Interviewer: The target is a phage tail protein from Sphingomonadaceae: MTDATTIDLRTVTLDTPVMRGEQTIASLQVRKPHGGELRGLSLSALLNLEYVALETLLTRVTIPPLIKQEVASLDPSDLIQLGSEIMDFLLPKAAKEALSPNG

The starting design is an 80-residue minibinder: MDLIEEIEEALEELDEMEKEAEEEGGDDESKFILSIFRYWFNLILELAKKKGKGKSKKLRRIFRKIYRLMRRFFRSIFRQ

Co-folded model of the target and the binder:
Amino acid sequence: MTDATTIDLRTVTLDTPVMRGEQTIASLQVRKPHGGELRGLSLSALLNLEYVALETLLTRVTIPPLIKQEVASLDPSDLIQLGSEIMDFLLPKAAKEALSPNG
Amino acid sequence: MDLIEEIEEALEELDEMEKEAEEEGGDDESKFILSIFRYWFNLILELAKKKGKGKSKKLRRIFRKIYRLMRRFFRSIFRQ
């Protein structure tokens, strides 16, 4: 049981819960994407909240994992909050790569 | 201060950052990242104008995270 020391998790409380049949998902966690999970996704697309890139990544890094239909039905403020956590995870790495030629 | 006013002040601050990037010969990557922050602030601003007080609290949290990231980025590139 290792909080935050192994996986950096961000908890997001949804303004509009996701309904899964009789289940209600009122909050989720977003984890830091692994480098392989970013393969095929444009960093610029994610930072600009381009929907297809964001949808794809959210199905991979949310806990419980959201499906495409559920991402499409998110309240805009919830979607943007999830995107802000992804930006927070990714932006420091981009700044480090700008300062380091090793990338 | 009202959230809308805070966002508008951040956009003015961003205007100055973009001007400095242009005048100091900032590279295209830095200018692109500044444009991302502008996109985010405009998006939050639109939502703040449409949403009630309950959404304002969440939008303020999002705004503060983005603003903090903008300031950190600018200091790392332009030493301010």
């Amino acid at each position: 049981m290792t909080d935050a020391t192994t996986i950096d998790l961000r908890t997001v409380t949804l303004d509009t819960p996701v309904m899964r049949g009789e289940q209600t998902i009122a909050s989720l966690q977003v984890r830091k994407p692994h480098g392989g999970e970013l393969r095929g996704l444009s960093l610029s697309a994610l930072l600009n909240l381009e929907y297809v890139a964001l949808e794809t990544l959210l199905t991979r890094v949310t806990i419980p994992p959201l499906i495409k239909q559920e991402v499409a039905s998110l309240d805009p403020s919830d979607l943007i909050q999830l995107g802000s956590e992804i930006m927070d995870f990714l932006l420091p790495k981009a700044a480090k790569e700008a300062l380091s030629p090793n990338g | 201060m009202d959230l809308i006013e805070e966002i508008e002040e951040a956009l003015e601050e961003l205007d100055e950052m973009e001007k400095e990037a242009e005048e100091e010969g900032g590279d295209d990557e830095s200018k692109f990242i500044l444009s991302i922050f502008r996109y985010w602030f405009n998006l939050i601003l639109e939502l703040a104008k449409k949403k009630g007080k309950g959404k304002s609290k969440k939008l303020r949290r999002i705004f503060r995270k983005i603003y903090r990231l903008m300031r950190r980025f600018f200091r790392s590139i332009f030493r301010q």

Where do they meet?

Designer: Binder helices 2 and 3 cover a hydrophobic patch that includes target L47, L49, I80, M87 and L91, with binder W40 in the middle. Binder lysines pair with target D15, D75, D78, E85 and D88 around it. Every structure and binding effect here is computed, not measured.

Interviewer: What's the verdict on the binder edits D27->T/Y39->N?

Designer: Favourable: predicted binding improves, making this the running best. N39 gives up the tyrosine's packing against target N48 and L49 for a hydrogen bond to the N48 backbone. T27, in a loop, just grazes target A98. Either edit could be responsible.

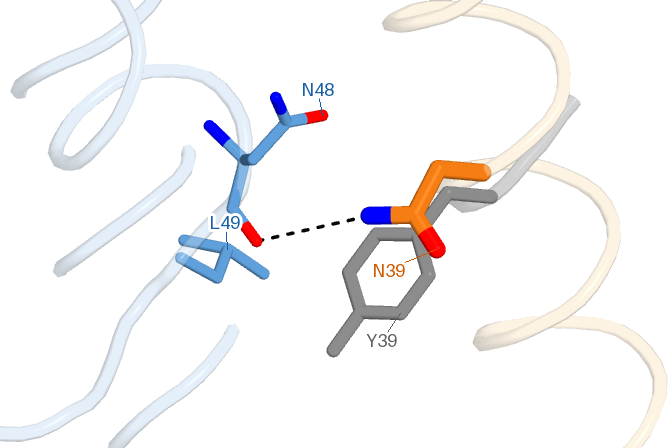
Y39->N beside target N48 and L49, with the old side chain gray, the new one orange and target residues blue. In every panel, a dashed line is a polar contact in that particular model; a bond that most other predictions lack is treated as absent in the text.

Interviewer: Is L47->Y/I62->K likely to harm binding?

Designer: Yes, the predicted loss is large. Both original side chains rest on target I80. Their replacements find polar partners instead, Y47 hydrogen-bonding to target D75 and K62 pairing with target D15. These bonds probably cannot repay the lost hydrophobic packing.

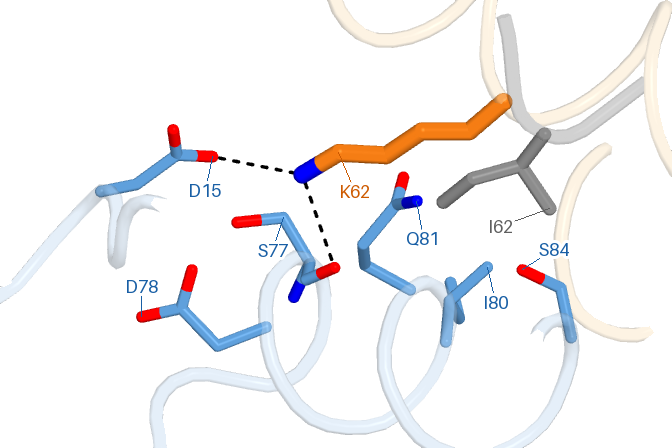
I62->K near target D15, S77, I80 and Q81.

Interviewer: Does E29->F/F73->L improve affinity?

Designer: No, computed affinity is steady. F29 lies against target A98 as the glutamate does, and L73 keeps target A95 while adding L91. Binder I36 loses target M87, perhaps offsetting that gain.

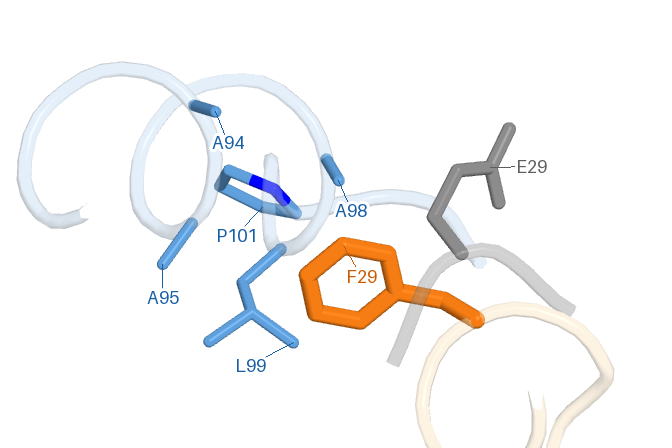
E29->F near target A95, A98 and L99.

Interviewer: Is the F32->Y/K58->T variant a stronger binder than the running best?

Designer: No, it is modelled as equivalent. On helix 3, T58 hydrogen-bonds to target D15 but lacks the lysine's salt bridges to target D15 and D78. Y32 adds a hydrogen bond to target N48.

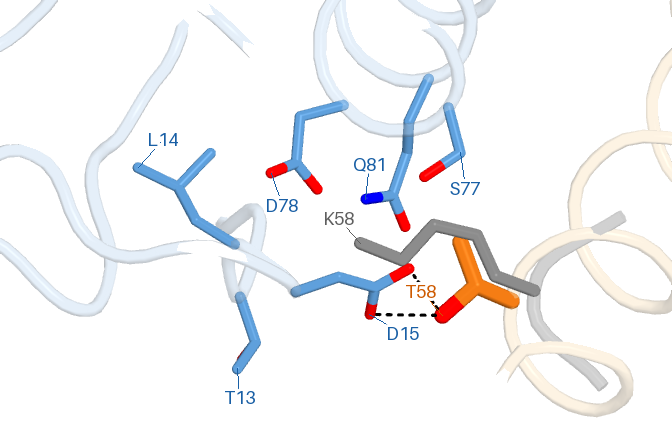
K58->T near target D15, D78 and Q81.

Interviewer: Does L47->N/L59->N weaken binding?

Designer: Yes, it is predicted to. Binder N47 hardly reaches target I80, and position 59 loses its faint contact with target S77. Polar asparagine is probably a poor substitute for leucine beside a hydrophobic surface.

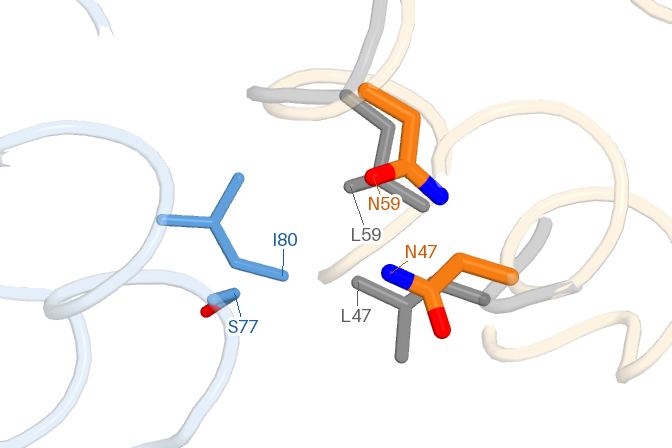
L47->N/L59->N beside target S77 and I80.

Interviewer: What would you anticipate from K58->T/F73->H?

Designer: Essentially no change in predicted binding. Threonine again replaces the salt bridges with a hydrogen bond to target D15 and stays against target Q81. Position 73 shifts from target A95 to L91.

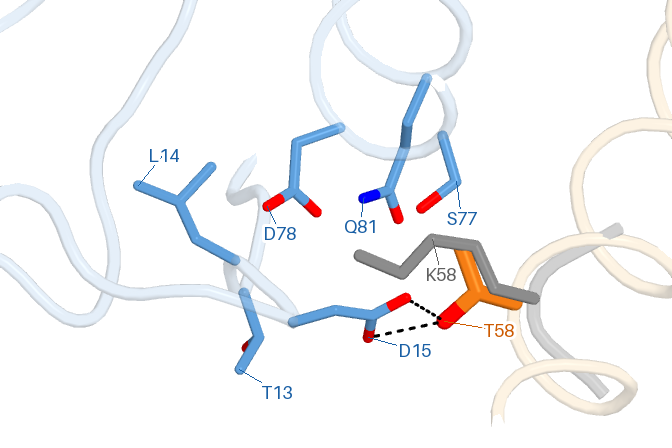
K58->T near target T13, D15 and Q81.

Interviewer: What's the verdict on E29->L/F73->L?

Designer: Neutral, with computed binding unchanged. L29 still meets target A98, L73 spans target L91 and A95, and binder I36 loses target M87. This end of the interface seems tolerant of different side chains.

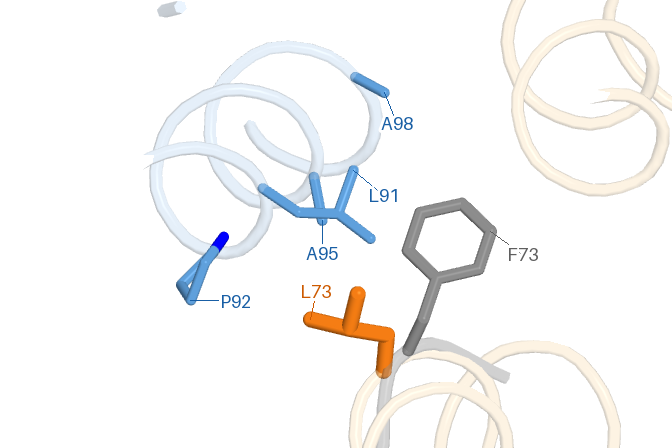
F73->L near target L91 and A95.

Interviewer: Is K51->H/K58->N likely to be harmful?

Designer: Yes, weaker binding is expected. H51 loses the salt bridge to target D75, although binder K55 picks one up. N58 hydrogen-bonds to target D15 but, unlike threonine, lets go of target Q81. Either loss may matter.

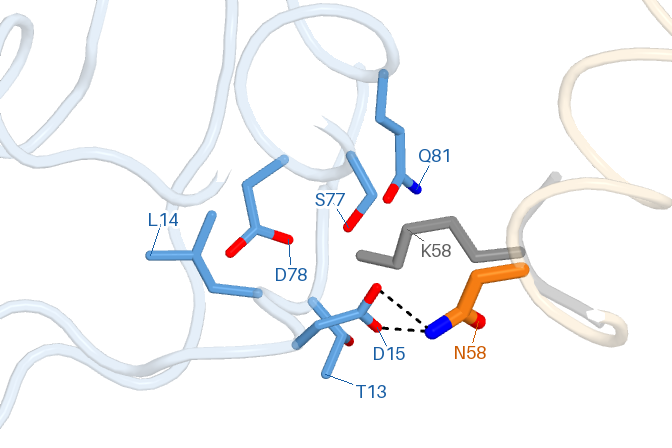
K58->N near target D15, D78 and Q81.

Interviewer: Tell me whether K58->P improves affinity.

Designer: No, predicted affinity drops. The lysine bonds to the target's T13 backbone, D15, D78 and Q81, whereas proline only brushes Q81. Lacking a backbone NH, proline may also disturb helix 3.

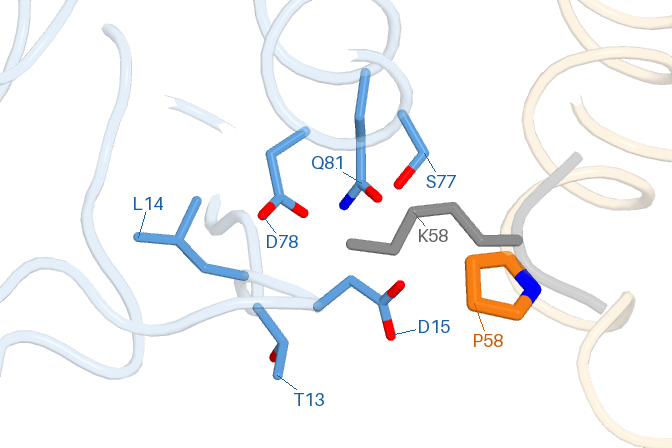
K58->P near target T13, D15, D78 and Q81.

Interviewer: Is the I62->L variant stronger than the running best?

Designer: No, it is modelled as weaker. Isoleucine sits against target I80 and Q81, while leucine only skims target I80 and S84. Binder K58 also loses its packing against target S77 and Q81. The two side chains are isomers, so shape appears to matter here.

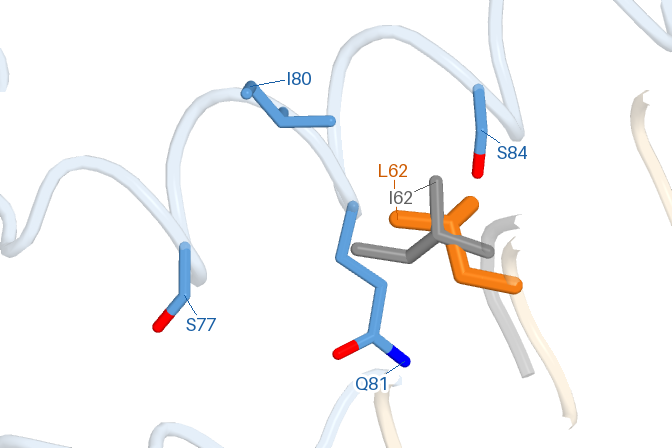
I62->L near target I80, Q81 and S84.

Interviewer: Does T27->Y/N39->Y weaken binding?

Designer: No, predicted binding looks unaffected, so T27 and N39 stay. Y27 makes no lasting target contact. The restored Y39 lies against target N48 and L49 and now also bonds to the N48 backbone, so that bond doesn't require asparagine.

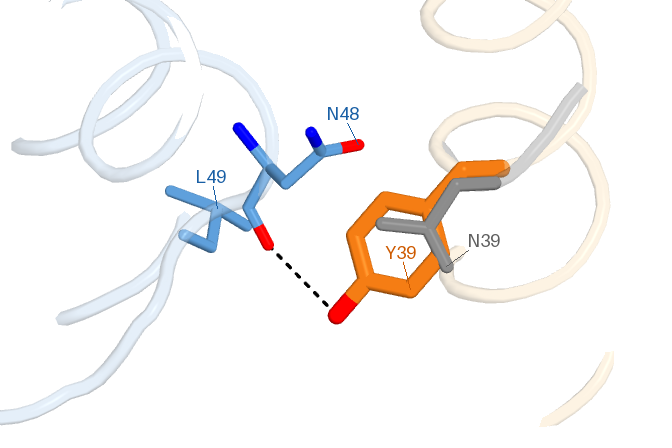
N39->Y beside target N48 and L49.

Interviewer: What outcome would you anticipate for R61->L/I62->N?

Designer: A decline in computed binding. L61 loses a light touch on target Q81. N62 retains target I80 and Q81 and adds a hydrogen bond to the target's S77 backbone, so these contacts don't readily explain it. Burying a polar amide may be the cost.

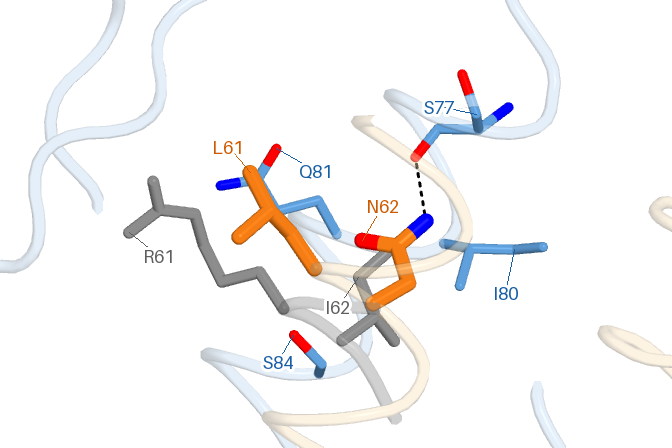
R61->L/I62->N near target S77, I80 and Q81.

Interviewer: And the verdict on K58->H/F73->Y?

Designer: Unfavourable, with weaker predicted binding. H58 hydrogen-bonds to target S77 and Q81 but leaves target D15 and D78. Y73 keeps target A95, while binder E29 loses target A98. The edits aren't separated, but position 58 may need to hold target D15 and Q81 together, as lysine and threonine do.

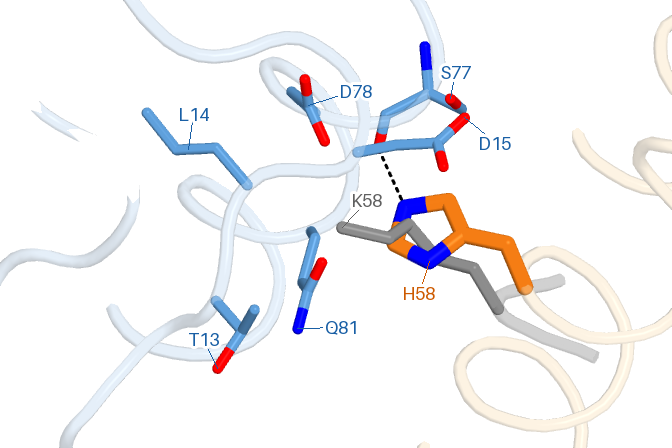
K58->H near target D15, S77 and Q81.

Interviewer: Is F37->L/L69->Y likely to hurt binding?

Designer: No, the prediction is neutral. L37 loses the phenylalanine's contacts with target M87 and L91, and Y69 keeps L91 but not target D88. Binder I66 and K65 settle onto target M87 and D88 respectively, which may compensate.

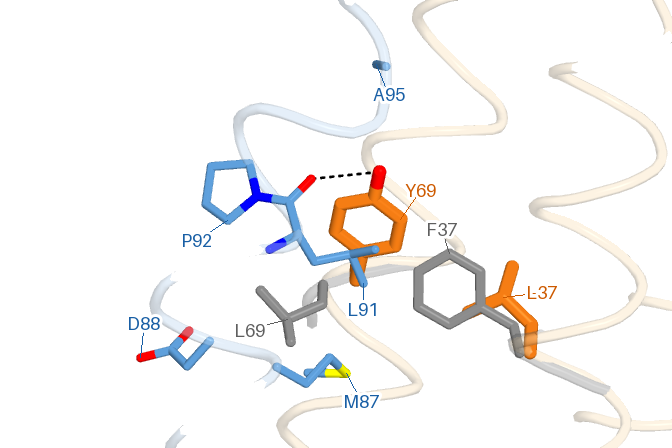
F37->L/L69->Y near target M87, D88 and L91.

Interviewer: Does K51->Y improve affinity?

Designer: Yes, predicted affinity improves, and the edit joins T27 and N39 in the running best. On helix 2, tyrosine exchanges the salt bridge to target D75 for a hydrogen bond and leans on target S77. Binder K55 gains salt bridges to target D15 and D75, so the design seems to add packing without giving up charge pairing.

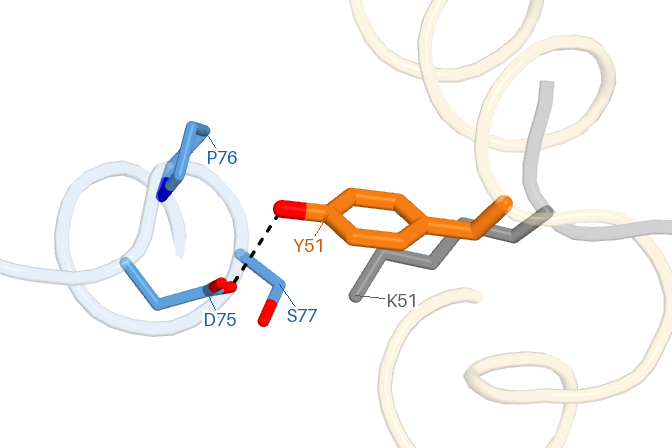
K51->Y beside target D75, P76 and S77.

Interviewer: Is the I62->V/L69->M variant stronger than that running best?

Designer: Yes, it is computed to be stronger, and both edits carry forward. V62 keeps target I80 and Q81, and M69 keeps target M87, D88 and L91, so the contacts offer little explanation. Valine shares isoleucine's beta branching and methionine is flexible, so either might fit more comfortably.

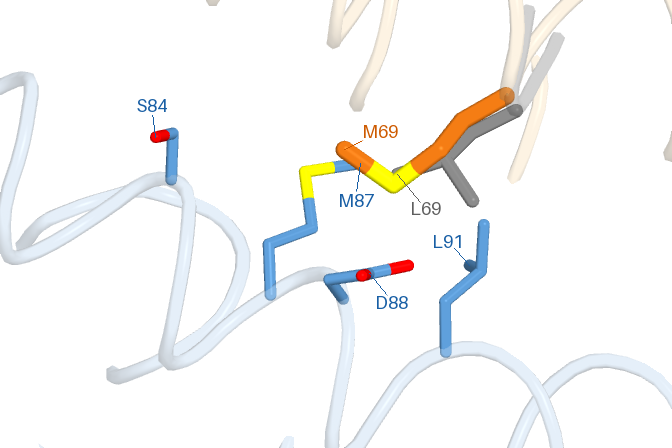
L69->M near target M87, D88 and L91.

Interviewer: Does L43->I/K65->H weaken binding?

Designer: No, it strengthens predicted binding and becomes the running best. I43 rests against target L49, which the leucine only grazes. H65 trades salt bridges with target E85 and D88 for hydrogen bonds to target S84 and D88. Being mostly neutral, it may also relieve repulsion from target R10. Neither edit can take sole credit.

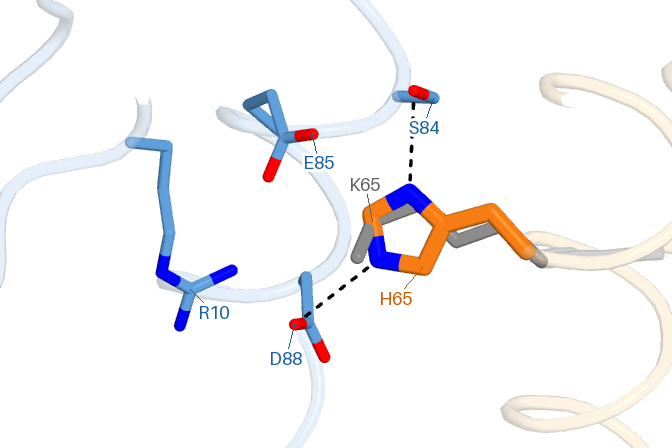
K65->H near target R10, S84, E85 and D88.

Interviewer: Which design is best overall?

Designer: That one, which carries D27->T/Y39->N/L43->I/K51->Y/I62->V/K65->H/L69->M. It is predicted to bind far better than the start, with a confidently modelled interface: MDLIEEIEEALEELDEMEKEAEEEGGTDESKFILSIFRNWFNIILELAKKYGKGKSKKLRRVFRHIYRMMRRFFRSIFRQ

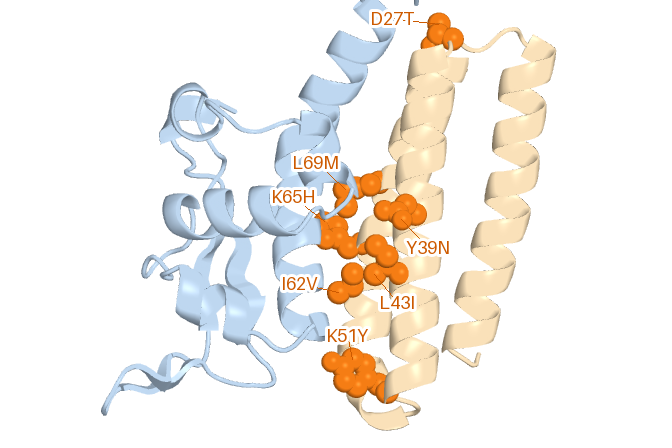
The final complex, with the target pale blue, the binder pale orange and side chains that differ from the start as orange spheres.

Interviewer: What does this target want from a binder?

Designer: The predictions favour a closely fitted hydrophobic centre. Binder W40, never varied, spans target L49, I80 and M87 and bonds to the target's L47 backbone. Around it, the favoured design places I43 on target L49, L47 on target I80, a beta-branched residue at 62 on target I80 and Q81, and M69 on target M87 and L91.

At the acidic rim, they favour well-placed hydrogen bonds as well as positive charge: Y51 for target D75, lysine or threonine at 58 for target D15 and Q81, and H65, seen only together with I43, where target R10 lies near the acids. Binder positions 29 and 73 look more forgiving. The predictions argue against polar replacements at binder 47 and 62, leucine at 62, and proline or other side chains at 58 that let go of target D15 or Q81.